The site on this thioredoxin domain-containing protein posed a problem of mixed chemistry. Prolines and an isoleucine offered small nonpolar surfaces, but acidic and basic side chains lay right beside them. A binder had to cover the former without stranding the latter away from water or a polar partner.

Target sequence: MPITKYFTLPSSVKELALSPDSKLFIAFISSSDPITKQPWCPDVRDALPHINKAFAGDDAPELAIIEVGQKPEWSNPRNVYRTTWGTKNIPALVRYEQVNGKVTETGRLVEGEILNKKRLLNFIV

The starting design, a minibinder of 66 residues: NNSDRTIFGFNPAELLRLLQYYQELLRAQFEAIQAGKASRRDQREYQEDLRTYQQQLRYYRRVWLN

Each mutant was made from the working design, meaning the best sequence so far, and compared with it. All structures and outcomes here were computed rather than measured, so real binding may differ.

## Mutant 1: D49E

D49, in the binder's second helix, lay against target K71 and formed a salt bridge with it. Lengthening it to glutamate was predicted to impair binding, and the starting design was kept. The mutant could not be placed confidently on the target. Since the charge was unchanged, the carboxylate's position probably mattered.

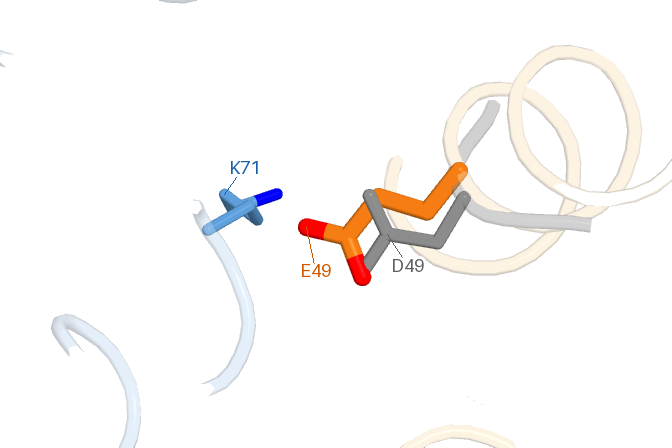
D49E near target K71, overlaid on the earlier pose, with the old side chain gray, the new one orange and the target's residues blue. Here and below, any dashes link polar atoms that lie close in one sampled model; the discussion ignores those that don't recur across predictions.

## Mutant 2: E45D

E45D shortened the other second-helix acid that touched target K71 and paired with its charge. The substitution was predicted to be deleterious and was dropped. No reliable pose emerged, but aspartate, one methylene shorter, may have struggled to reach the lysine.

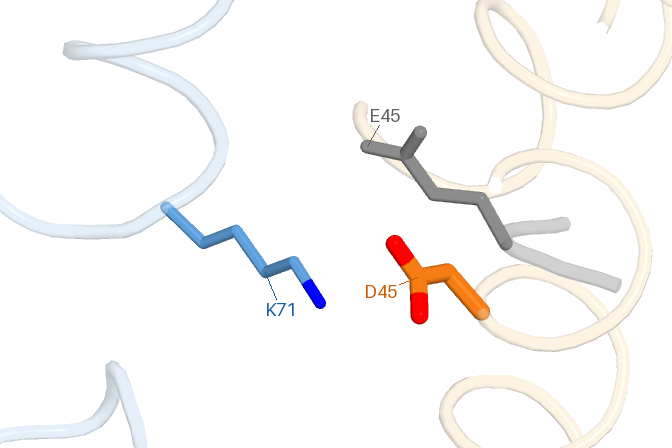
E45D shown with target K71.

## Mutant 3: L25D

In the binder's first helix, L25 rested on target P72. Aspartate in its place was predicted to impair binding, so leucine stayed. The mutant's docking was uncertain. A carboxylate is costly to strip of water, and a proline ring would likely offer little in return.

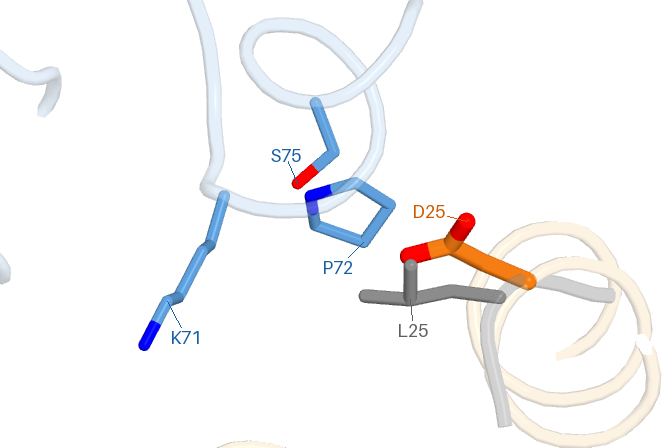
L25D alongside target K71, P72 and S75.

## Mutant 4: L18W

Tryptophan replaced L18, a first-helix residue that spanned target P34, Q70 and P72. This was predicted to be deleterious and was not retained. Without a trustworthy complex, crowding was only a guess: a rigid indole might not fit where those target residues meet.

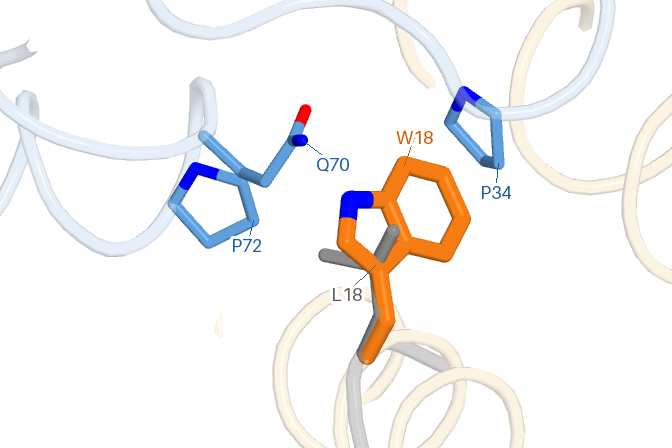
L18W superimposed on the earlier pose, with target P34, Q70 and P72.

## Mutant 5: L25V

L25V put a smaller nonpolar side chain where the binder's leucine met target P72. Binding was predicted to be impaired, and leucine again remained. The binding mode was unresolved. Valine has less reach and suits helices less well, drawbacks shared with aspartate that could account for both results.

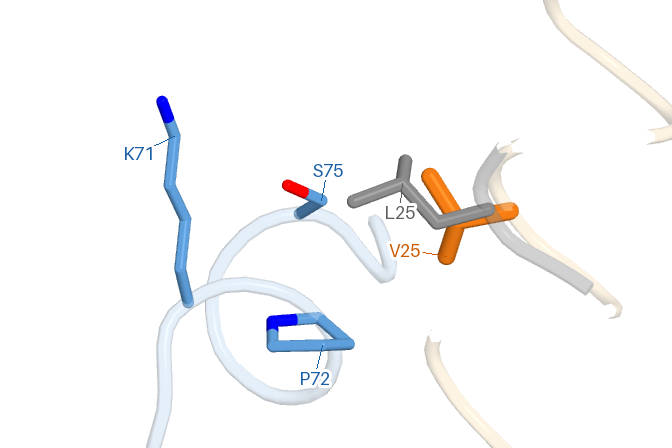
L25V with target K71, P72 and S75.

## Mutant 6: F10M

F10 reached from a binder loop to target P34. Exchanging it for methionine was predicted to be deleterious, so phenylalanine was kept. No dependable contacts could be read from the mutant. Aromatic rings often stack well on proline, and a flexible chain may have been a poor stand-in.

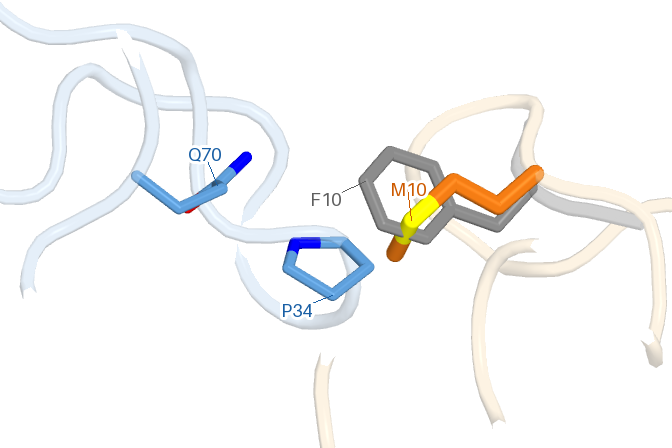
F10M laid onto the earlier pose beside target P34 and Q70.

## Mutant 7: Q56N

Q56, in the binder's second helix, hydrogen-bonded to target D33 and touched P34. Shortening it to asparagine was predicted to impair binding and was not carried forward. The mutant's placement was unclear. Although the amide survived, it perhaps sat too far back to reach the target's aspartate.

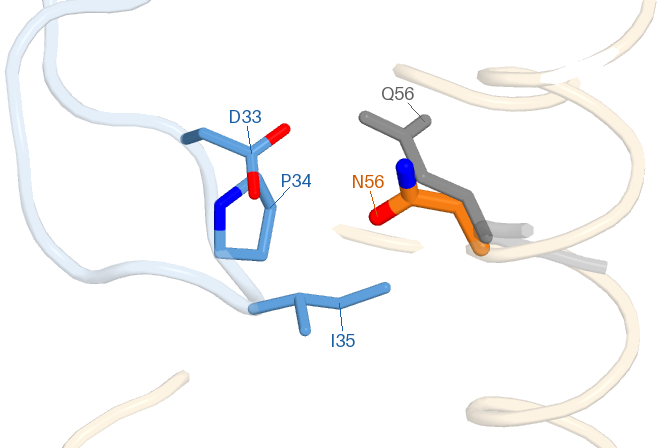
Q56N near target D33, P34 and I35.

## Mutant 8: Y22R

Arginine took the place of first-helix Y22, which lay across target K71 and P72. The predicted effect was deleterious, and tyrosine stayed. There was no convincing pose to inspect, but losing a ring against the proline and adding positive charge near the lysine were both plausible costs.

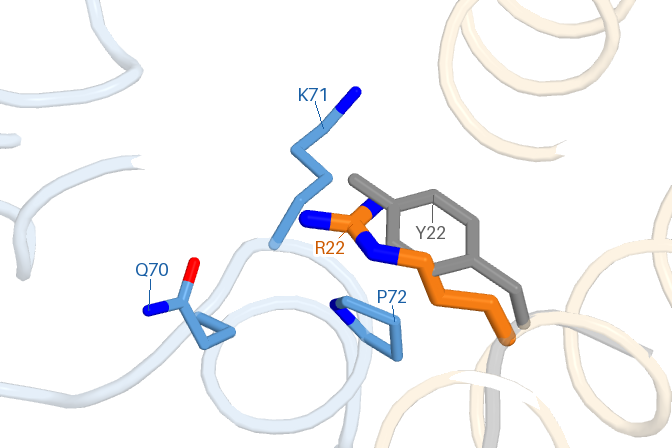
Y22R overlaid on the earlier pose, with target Q70, K71 and P72.

## Mutant 9: L18K

L18K introduced lysine where the binder's leucine contacted target P34, Q70 and P72. It was predicted to impair binding and was set aside. The complex could not be modelled with confidence. Lysine probably lacked leucine's compact fit, while also bringing a charge between the prolines.

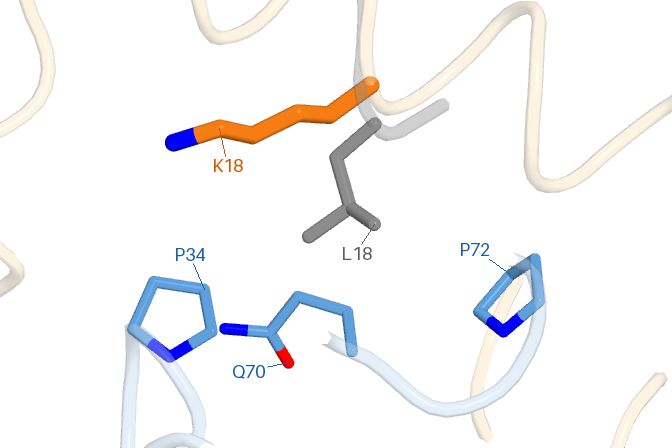
L18K on the earlier pose, among target P34, Q70 and P72.

## Mutant 10: Y21L

First-helix Y21 sat against target P72 and E73. Replacing it with leucine was predicted to improve binding greatly, and this mutant became the working design. L21 touched the same target residues, but the binder shifted its pose. The smaller side chain may have let the helix settle more comfortably, showing how fit can change while a residue's partners stay the same.

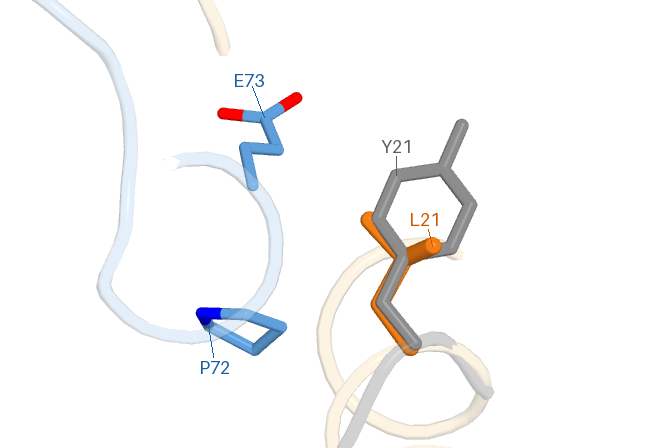
Y21L beside target P72 and E73.

## Mutant 11: N2W

N2, in a loop at the binder's amino terminus, had no consistent contact with the target. Tryptophan there was predicted to be neutral and was not adopted. The pose shifted, yet W2 also found no lasting partner. Extra nonpolar surface presumably offered little with nothing to rest on.

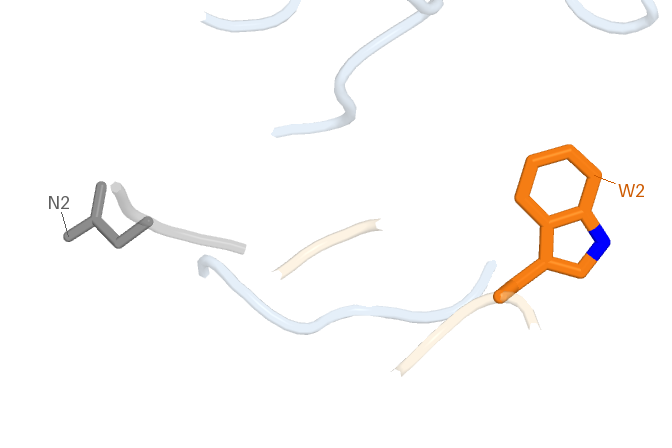
N2W with the old binder laid onto the new pose and no target residue near enough to draw.

## Mutant 12: L21I

The binder's L21, in contact with target P72 and E73, was changed to its isomer isoleucine. This was predicted to be strongly deleterious, so L21 stayed. I21 kept both partners, but neighbouring binder residue Y22 lost its contact with target K71. Branching closer to the backbone may have disturbed the seating of the helix. Together with the tyrosine result, this suggested a position sensitive to exact shape.

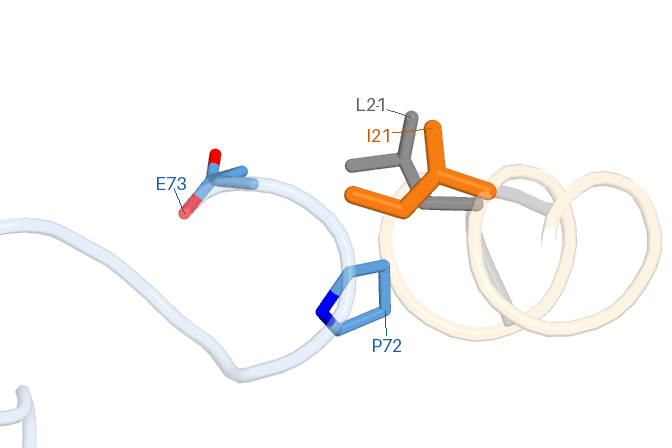
L21I with target P72 and E73.

## Mutant 13: Q55R

Arginine replaced Q55, a second-helix residue that made no persistent target contact. The substitution was predicted to be beneficial and joined Y21L in the working design. R55 formed a salt bridge with target D33, and the pose moved. Its length and positive charge probably let it engage an acid that glutamine had left untouched.

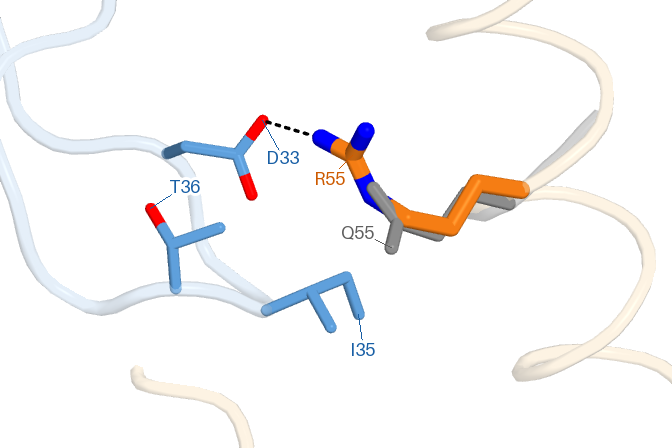
Q55R near target D33, I35 and T36.

## Mutant 14: L18H

L18H placed histidine at the binder position that bridged target P34, Q70 and P72. Binding was predicted to be severely impaired, and the mutant was discarded. H18 touched only target Q70, while binder L25 also came away from target P72. As with tryptophan and lysine, the likely lesson was that this spot between prolines suited a medium-sized aliphatic side chain.

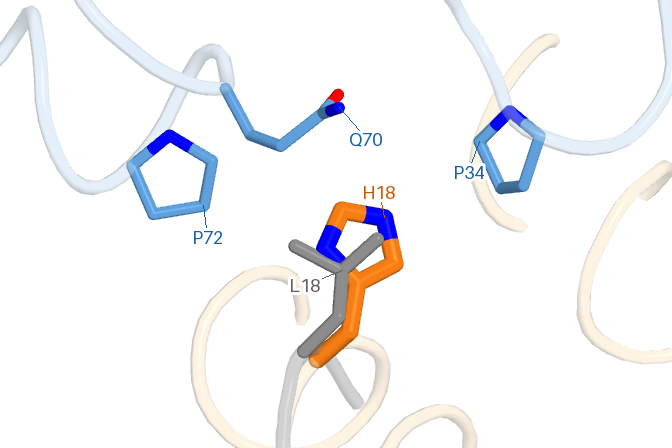
L18H among target P34, Q70 and P72.

## Mutant 15: E45M+T52I+R55Q

Three substitutions were combined in the binder's second helix. In the working design, E45 now only grazed target K71, T52 brushed target D33, and R55 held its salt bridge to that aspartate. Together, E45M+T52I+R55Q were predicted to be strongly deleterious, and none was kept.

M45 scarcely reached target K71, I52 had no regular partner, and Q55 merely skimmed target I35. Binder Y22 also lost target K71. Removing the arginine's salt bridge probably contributed, though the individual effects could not be separated.

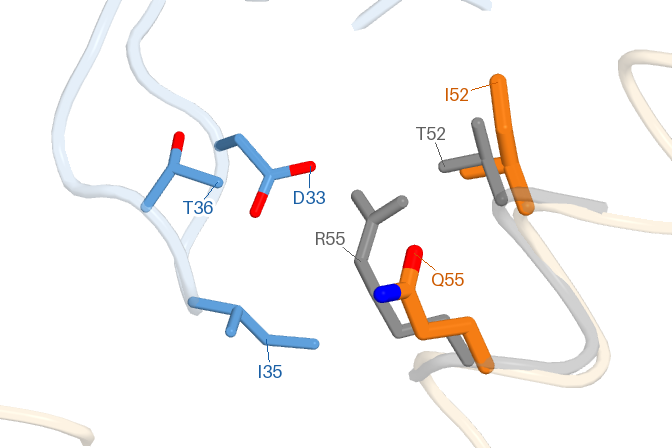
R55Q and T52I with target D33, I35 and T36.

## Mutant 16: F8G+D49Y+R55N

F8G+D49Y+R55N altered a binder loop residue that lightly touched target P34 and K37, along with the second-helix residues salt-bridged to target K71 and D33. The set was predicted to impair binding greatly, leaving the working design unchanged. No credible arrangement of the complex was obtained. Losing both charge pairs was a reasonable explanation, but no single substitution could be blamed.

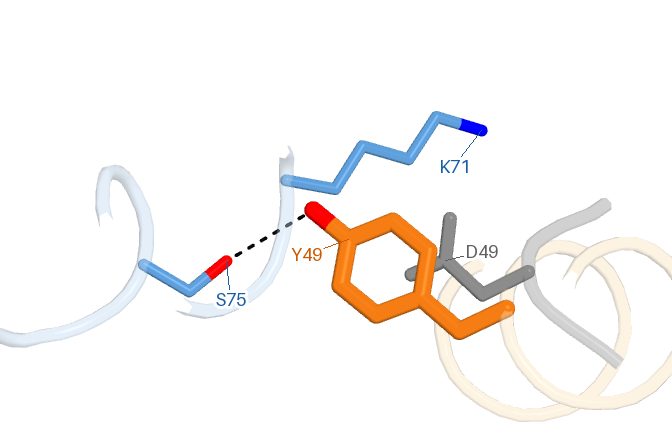
D49Y beside target K71 and S75.

## Mutant 17: Y59L

Y59, in the binder's second helix, leaned on target I35. Leucine at this position was predicted to be deleterious, so tyrosine was retained. L59 still met the same isoleucine, and the contacts therefore did not explain the result. The broader aromatic ring may simply have covered it better.

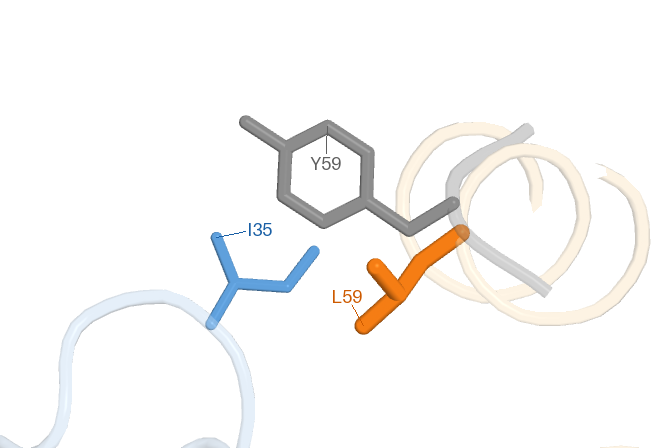
Y59L next to target I35.

## Mutant 18: Q56E

Q56E swapped the binder amide that hydrogen-bonded to target D33 for an acid of similar size. The predicted effect was strongly deleterious, and glutamine stayed. E56 touched target I35 but placed its negative charge close to target D33, while binder Y22 parted from target K71. Repulsion had probably replaced a hydrogen bond. Taken with asparagine, this pointed to a need for a donor of sufficient length.

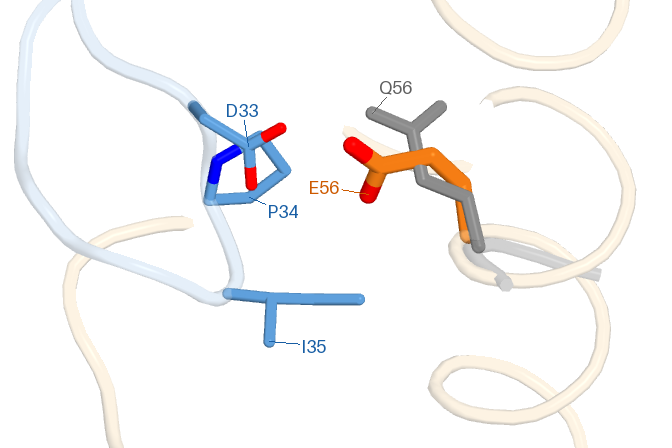
Q56E with target D33, P34 and I35.

## Mutant 19: F8G+L15F+Y22W

F8G+L15F+Y22W changed the binder's loop and first helix. Beforehand, F8 made glancing contact with target P34 and K37, L15 just reached target P34, and Y22 covered target K71 and P72. The combination was predicted to improve binding, and all three entered the working design.

G8 only brushed target P34, whereas F15 settled against target P34 and I35, and W22 kept the tyrosine's partners. Elsewhere, binder I7 gained contact with target P34, L25 with target S75, and R55 with target I35. Larger rings may have covered the prolines more fully while glycine let the loop adjust, but none of these substitutions was tested alone.

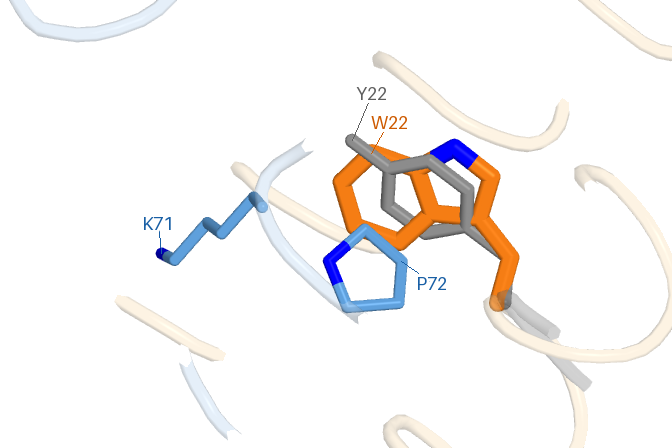
Y22W alongside target K71 and P72.

## The resulting design and its lessons

The best design overall was mutant 19, carrying F8G+L15F+Y21L+Y22W+Q55R relative to the start. Its interface was modelled confidently, and it was predicted to bind far better than the starting design.

Final sequence: NNSDRTIGGFNPAEFLRLLQLWQELLRAQFEAIQAGKASRRDQREYQEDLRTYQRQLRYYRRVWLN

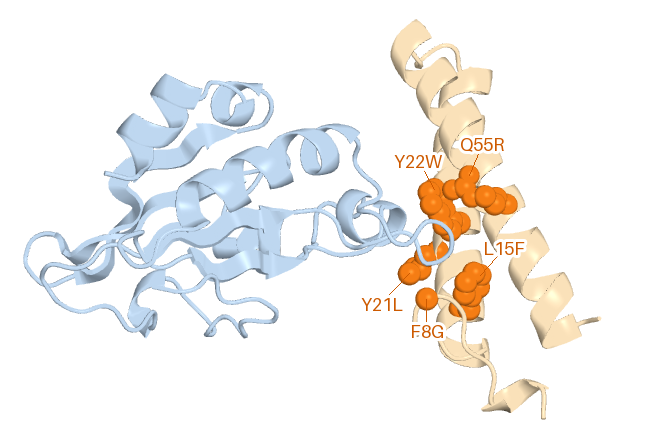
The whole final complex, with the target pale blue, the binder pale orange and the side chains that differ from the start as orange spheres.

The predictions favored closely fitted nonpolar cover for target P34, I35 and P72. On the binder, that meant leucine at positions 18, 21 and 25 and aromatic rings at 10, 22 and 59. Binder I7 and F15 extended the cover, although F15 and W22 were supported only as a set with G8.

Around this core, the predictions favored polar partners of matching charge and reach: binder E45 and D49 for target K71, and binder R55 and the hydrogen-bond donor Q56 for target D33. They argued against placing an acid beside that aspartate, putting charged or polar side chains on the prolines, or adding bulk at binder position 18. Even conservative exchanges of length or branching at binder positions 21, 25, 45, 49 and 56 were predicted to impair binding, so each side chain needed a suitable shape as well as suitable chemistry.